Substitutions in a nanobody against an Ignisphaera CBS domain-containing protein

The target was a CBS domain-containing protein from Ignisphaera: MVLKMLKAFDVMVPNPIQVKASITVFEAIKTMEKYNIASLIVVDEGDVVLGVVTAKDLILRVFAKGLDPRNTRIVDIVSRPVTVVEPDTLLKDVINLMIGTGHGHIPVINKSGKAIGIVTIDDILKFVPELLELVEVKK

The starting nanobody, numbered sequentially along its chain, was: QLQLVESGGGLVQAGGSMRLSCAASGSSSTYIRGWHRQAPGKQRELVAAITRTQIVYDDSVKGRFTISRDNTKNTVYLQMNSLKVEDTAVYYCARLYLSPNGKVYWGQGTQVTVSS

Predicted starting complex, target first:
């Protein structure tokens, strides 16, 4: 398998957890803790991706500002503009996009703008050490 | 009742060090732990925060302050080194609890005064 030919589809977590724009920050935190995930995809009523909220966003945009999680809508703290990729996007291009934007959680969307997966920098990093170990052993 | 108690404040010379502690009474699931400060005439601002996976510092304290926690004592610490007169403020610990209701709790505050 040639690492340079991997695509977003090959490394994404499929069927990512998504939440509606109207839920509260508290509800979002409960969802993130329930599924042990560091990010949520936020969608409109048609399930079109509006953005991503990460644990760091919660610190900087809720806790830092003293906002009440029960009275703050998740859509009001979403990172914008949203960075997305398509399933056929090459992994190297996804990585370059992460570096260029500083976003480590990128939804994979279909032609309708709906999320079919998510690629995270942490998941990519977990994949790389296995390849580095194989190269080192064969050296 | 859930209460947060700060300790460790006081007077210190510029360049000195001080450690603040914040102990929580009661049992609850905490999502975010942190410290804010309010200098005279200014709004309360984030100093540092810690979650299970993230640590964030305000740029003005990065490299000088360290947040840490001891889950067995239900306590969070703020180690403050290389203190400047500009660090003079009332320091408040705060916690965002996940259970039972997602409420943010604030301590009463502890004064930190840095003299030149």
């Amino acid at each position: 398998m040639v690492l340079k030919m991997l695509k977003a589809f090959d490394v994404m977590v499929p069927n990512p957890i998504q939440v509606k724009a109207s839920i509260t920050v508290f509800e979002a935190i409960k969802t993130m803790e329930k599924y042990n995930i560091a990010s949520l995809i936020v969608v409109d009523e048609g399930d079109v991706v509006l953005g991503v909220v990460t644990a760091k966003d919660l610190i900087l945009r809720v806790f830092a500002k003293g906002l009440d999680p029960r009275n703050t809508r998740i859509v009001d703290i979403v990172s914008r503009p949203v960075t997305v990729v398509e399933p056929d996007t090459l992994l190297k291009d996804v990585i370059n996009l992460m570096i260029g934007t500083g976003h480590g959680h990128i939804p994979v969307i279909n032609k309708s703008g709906k999320a079919i997966g998510i690629v995270t920098i942490d998941d990519i990093l977990k994949f790389v050490p296995e390849l580095l170990e194989l190269v080192e052993v064969k050296k | 009742q859930l209460q947060l108690v700060e300790s460790g404040g006081g007077l210190v010379q510029a360049g000195g060090s001080m450690r603040l502690s914040c102990a929580a009474s009661g049992s609850s699931s905490t999502y975010i732990r942190g410290w804010h400060r309010q200098a005279p005439g200014k709004q309360r601002e984030l100093v540092a925060a810690i979650t299970r996976t993230q640590i964030v510092y305000d740029d003005s304290v990065k490299g000088r302050f360290t947040i840490s926690r001891d889950n067995t004592k239900n306590t969070v610490y703020l180690q403050m080194n290389s203190l400047k007169v500009e660090d003079t403020a009332v320091y408040y610990c705060a916690r965002l609890y996940l259970s039972p209701n997602g409420k943010v709790y604030w301590g009463q505050g502890t004064q930190v005064t840095v003299s030149s």

All structures, and all gains, losses and ties in binding, were computed rather than measured.

The first variant carried Q54->E in CDR2, where Q54 had only grazed target A55, K56 and I59. Q54->E was predicted to be favorable for binding, and the variant became the parent, the design on which further substitutions were made. E54 rested against target A55 and K56. Its negative charge probably suited the nearby lysine, although no salt bridge appeared.

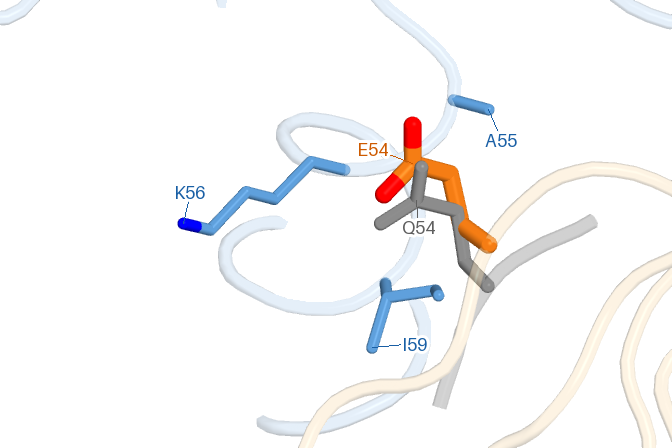
Q54->E beside target A55, K56 and I59, with the old side chain gray, the new one orange and target residues blue. In every panel, a dashed line is a polar contact in that particular model; the text counts only contacts that most of the models share.

In V56->L + A94->M + G102->E, the original V56 had touched target I59 and L60, A94 had met target F63, and G102 had brushed target F26, D68, P69 and R70. These CDR2 and CDR3 substitutions greatly weakened predicted binding. The variant could not be placed reliably on the target. Crowding at position 56 or 94 was plausible, as was repulsion between E102 and target D68, but the effects could not be separated.

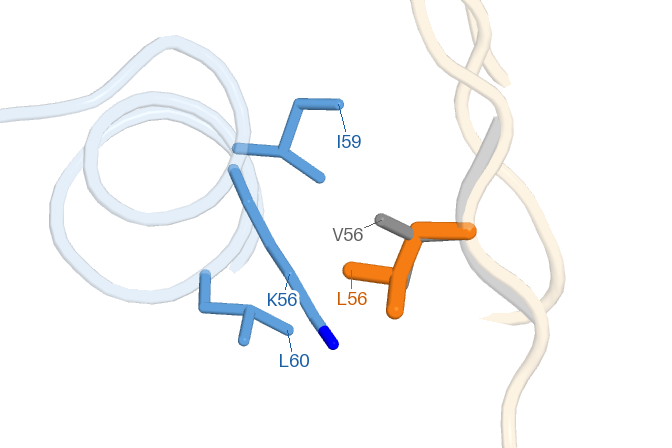
V56->L overlaid on the parent's pose, with target K56, I59 and L60.

Y31->F + I32->L + E54->G altered CDR1 and CDR2. Y31 had lain against target I29, E33 and L58, I32 against target I59 and F63, and E54 against target A55 and K56. Due to these substitutions, the modelled interaction was severely undermined. No dependable complex emerged, leaving it unclear whether the missing hydroxyl, the shifted branch or the lost glutamate mattered most.

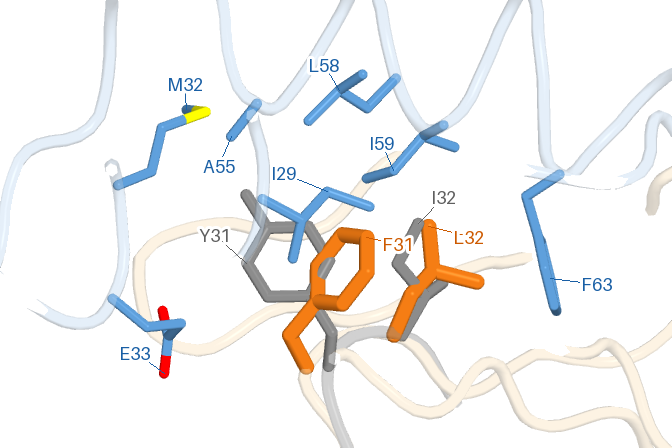
Y31->F + I32->L overlaid on the parent's pose, with target I29, E33, L58, I59 and F63.

Y31->G + V56->E replaced the ring lying on target I29, E33 and L58 and the valine touching target I59 and L60. The predicted affinity conferred by the pair trailed far behind that of the parent. There was no trustworthy pose to inspect, but both changes could have cost hydrophobic contact: glycine removed the ring, and glutamate brought a charge to a nonpolar patch.

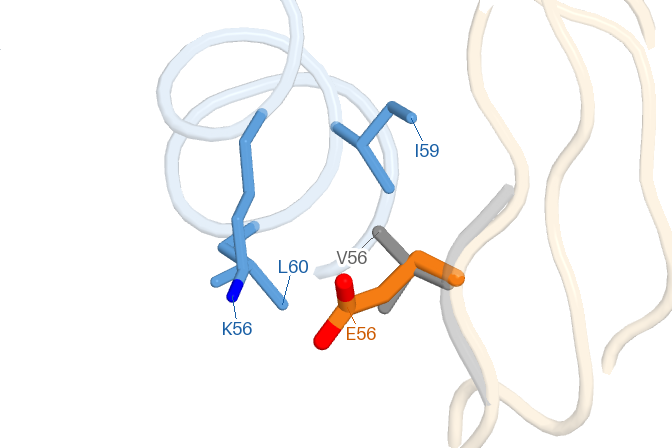
V56->E overlaid on the parent's pose, with target K56, I59 and L60.

R95->G + G102->F changed two CDR3 residues with only light contacts, R95 to target F63 and G102 to target F26, D68, P69 and R70. Benchmarked against the parent, the variant ranked lower for predicted binding. F102 settled against target F26, I29 and P69, and CDR2 gained contacts with target A38 and I59. However, the binder's framework H36 lost its hydrogen bond to the backbone of target F63, and binder L96 and L98 both left target I29. The new ring may have displaced existing contacts, or the glycine may have loosened the loop.

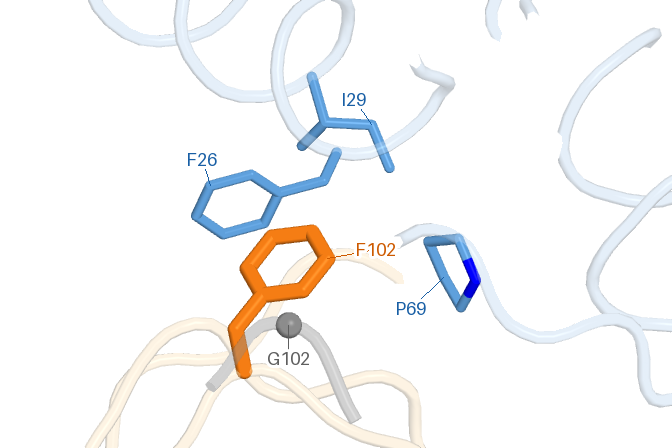
G102->F with target F26, I29 and P69.

The next variant assessed was A49->R, at a CDR2 alanine that had sat against target I59 and F63. Its computed binding was far weaker than that of the parent. No convincing bound arrangement was found, probably because a long, charged side chain could not be accommodated where a methyl group had met two hydrophobic residues.

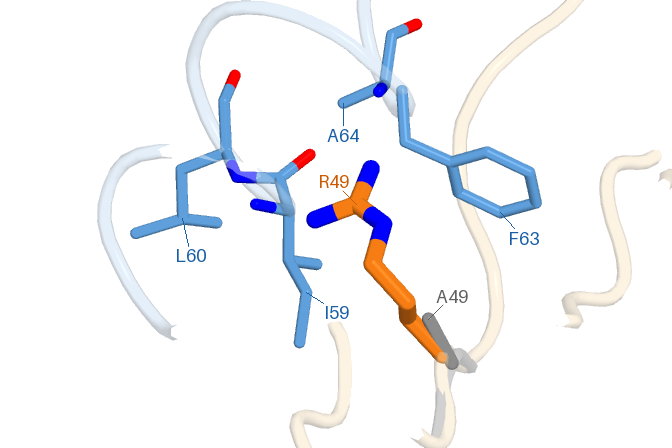
A49->R overlaid on the parent's pose, with target I59, L60, F63 and A64.

In R33->S + T53->V, the CDR1 arginine had skimmed target F63, and the CDR2 threonine had skimmed target A38 and A55. The pair was predicted to be favorable for binding and was carried forward with E54 in the new parent. Both new residues remained marginal to the interface, while binder E54 gained contact with target I59. Valine may have suited the two alanines better than threonine, but the contacts explained little, and neither substitution was tested alone.

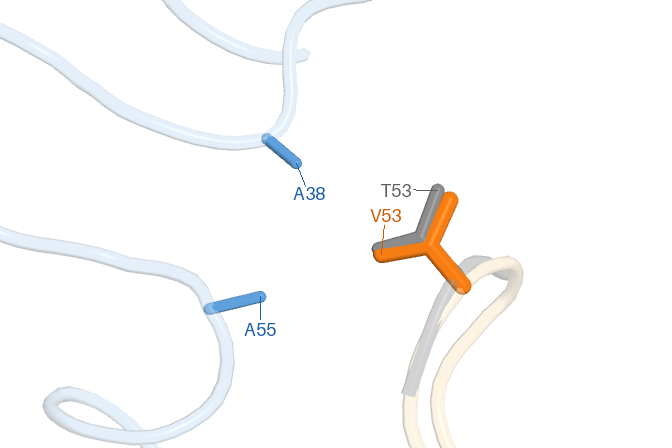
T53->V with target A38 and A55.

Y31->F + I32->G + V104->I followed. Y31 had contacted target I29, E33 and L58, I32 had contacted target L58, I59 and F63, and V104 had rested on target P69. These CDR1 and CDR3 substitutions sharply weakened modelled binding. F31 kept target I29 and L58, and I104 reached target F63 and G66, but G32 made no lasting contact and binder A49 lost target I59. Removing the isoleucine from a hydrophobic cluster seemed the likeliest cause, though it was not isolated.

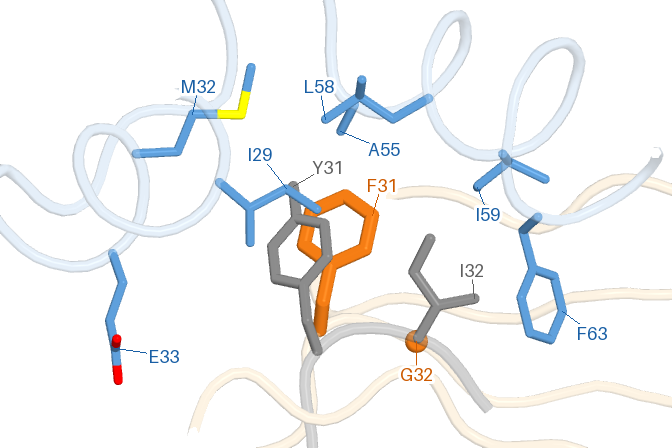
Y31->F + I32->G with target I29, E33, L58, I59 and F63.

I32->L + L96->A + V104->I changed the isoleucine on target L58, I59 and F63, the CDR3 leucine on target I29 and P69, and the valine on target P69. Due to this combination, the predicted interaction was heavily undermined. I104 touched target F63 and P69, but L32 held only target I59 and F63, and A96 had no stable partner. Binder Y31 lost target L58 and binder L98 lost target I29, while CDR2 gained contacts with target N36 and A38. Thinner packing around target I29 and L58 probably outweighed the gains.

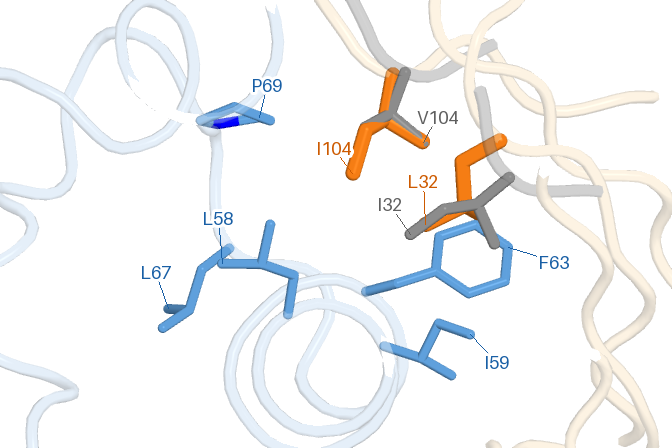
I32->L + V104->I with target L58, I59, F63, L67 and P69.

K103->D reversed the charge of a CDR3 residue that had lightly touched target R70. The expected affinity conferred by K103->D roughly equalled that of the parent, which was retained. D103 lay near the like-charged target D68, and binder L98 lost target K30. Solvent may have screened the repulsion at this edge of the interface.

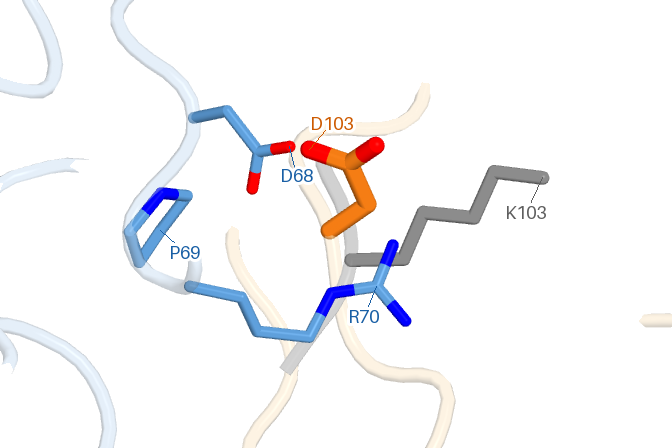
K103->D with target D68, P69 and R70.

In Y31->H + E54->Q + K103->W, the tyrosine had covered target I29, E33 and L58, the glutamate had met target K56 and I59, and the lysine had grazed target R70. Benchmarked against the parent, the variant ranked far lower for predicted binding. W103 spread over target G66 through P69, and Q54 touched target A55, K56 and I59. H31 kept target I29 and hydrogen-bonded to target E33, but binder R52 lost its salt bridge to that glutamate. Binder positions 31 and 32 also lost target L58, and binder H36 lost its bond to target F63. The added surface apparently could not repay these losses.

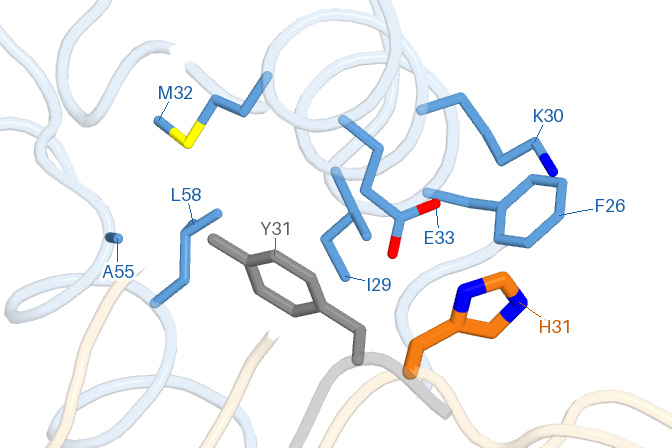
Y31->H with target I29, M32, E33 and L58.

The variant assessed next was I55->T, at a CDR2 position with no persistent target contact. Its modelled binding was about on par with that of the parent, and it was not kept. T55 likewise stayed clear of the target, which probably explained the tolerance. Binder L98 again lost target K30 without evident cost.

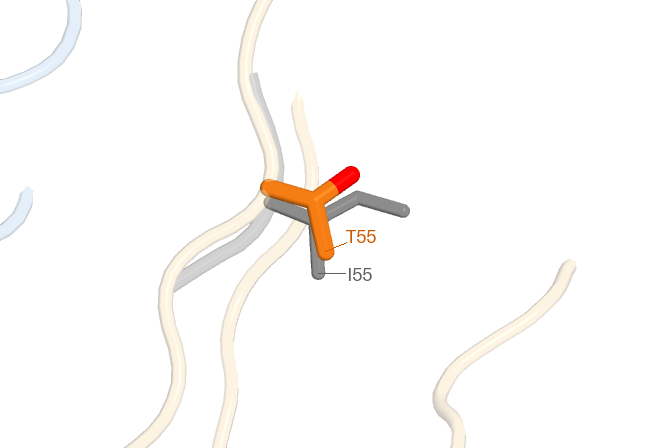
I55->T, with no target residue close enough to be drawn.

T30->V + Y97->T + S99->T involved one CDR1 and two CDR3 residues, of which only Y97 had even brushed the target, at F26. The set was predicted to be essentially neutral for binding, and the parent stood. V30 remained out of contact, T97 and T99 grazed target F26, and binder L98 lost target K30. These side chains appeared to contribute little to the interface.

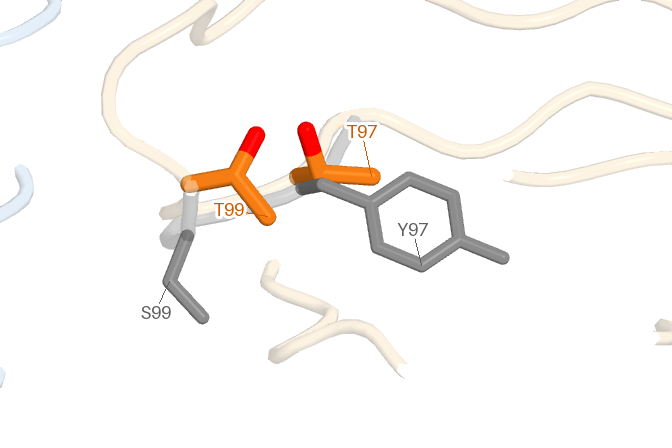
Y97->T + S99->T, with no target residue close enough to be drawn.

Y31->F + A49->G + V104->I replaced the tyrosine on target I29, E33 and L58, the alanine on target I59 and F63, and the valine on target P69. These substitutions, one in each CDR, strengthened predicted binding, and the variant became the parent. F31 kept the tyrosine's partners and added target M32, G49 drew back to light contact, and I104 moved onto target F63 and G66. A less polar ring and a closer fit around target F63 may both have helped. The same F31 and I104 had fared very poorly when paired with G32 instead of G49, which suggested that losing I32 had been the liability there.

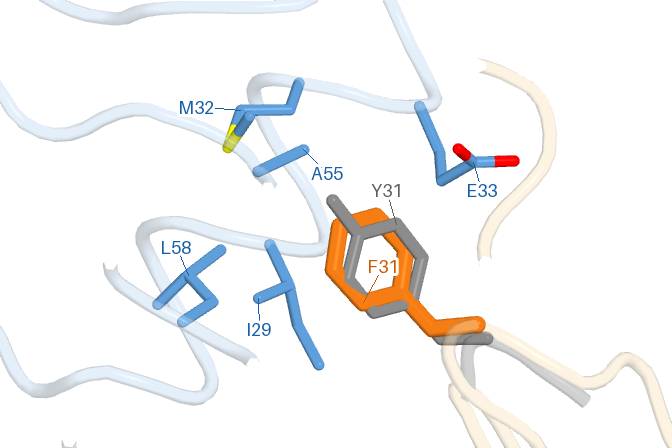
Y31->F with target I29, M32, E33, A55 and L58.

A94->Y enlarged the CDR3 alanine that had rested on target F63. Due to A94->Y, the computed interaction was drastically undermined. No reliable pose was obtained. The tyrosine probably took up space needed by target F63, an inference consistent with the earlier variant containing M94.

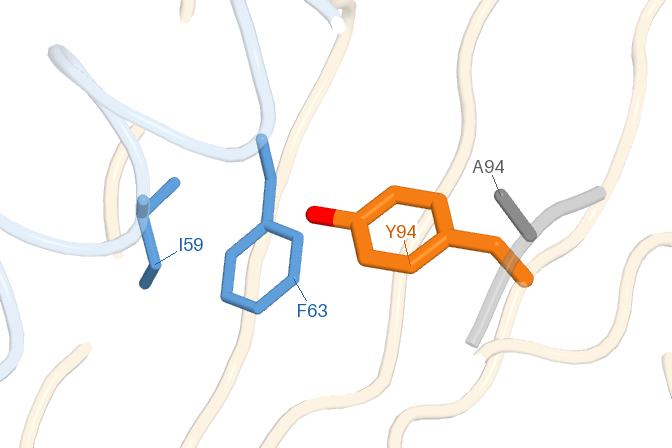
A94->Y with target I59 and F63.

The best design combined Y31->F + R33->S + A49->G + T53->V + Q54->E + V104->I. It ranked far above the start for predicted binding, and its interface was modelled with confidence. Its sequence was: QLQLVESGGGLVQAGGSMRLSCAASGSSSTFISGWHRQAPGKQRELVAGITRVEIVYDDSVKGRFTISRDNTKNTVYLQMNSLKVEDTAVYYCARLYLSPNGKIYWGQGTQVTVSS

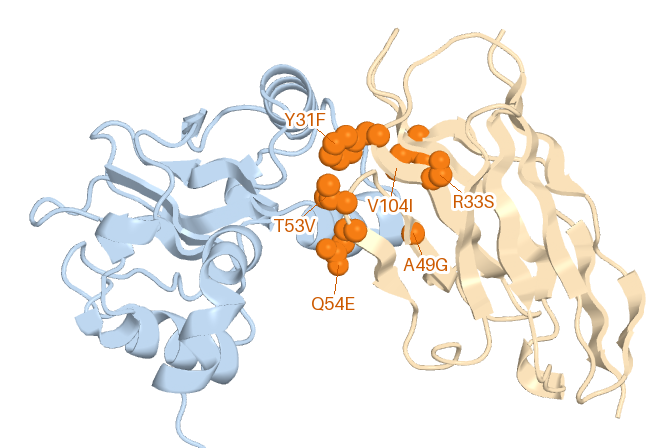
The final complex, with the target pale blue, the binder pale orange and side chains that differ from the start as orange spheres.

Overall, the predictions favored a close hydrophobic fit to the helical surface formed by target I29, L58, I59 and F63. On the binder, this meant an aromatic ring at 31, phenylalanine in the best design, together with isoleucine at 32, valine at 56 and leucines at 96 and 98. Target F63 was best surrounded by binder I32, H36, L46 and I104, with small residues at 49 and 94. The favored polar contacts were binder H36 bonding to the backbone of target F63 and A64, binder R52 pairing with target E33 and N36, and binder E54 lying beside target K56. The final model also showed a backbone hydrogen bond between binder N101 and target R70.

Binder positions 30, 55, 97 and 99 tolerated the substitutions tried, and 103 tolerated aspartate, all without predicted gain. The predictions disfavored bulky residues at 49 or 94, and combinations that stripped the side chains from 31, 32 or 96 or replaced the valine at 56. They also disfavored variants that gained aromatic contacts at the rim while giving up the H36 hydrogen bond and central packing.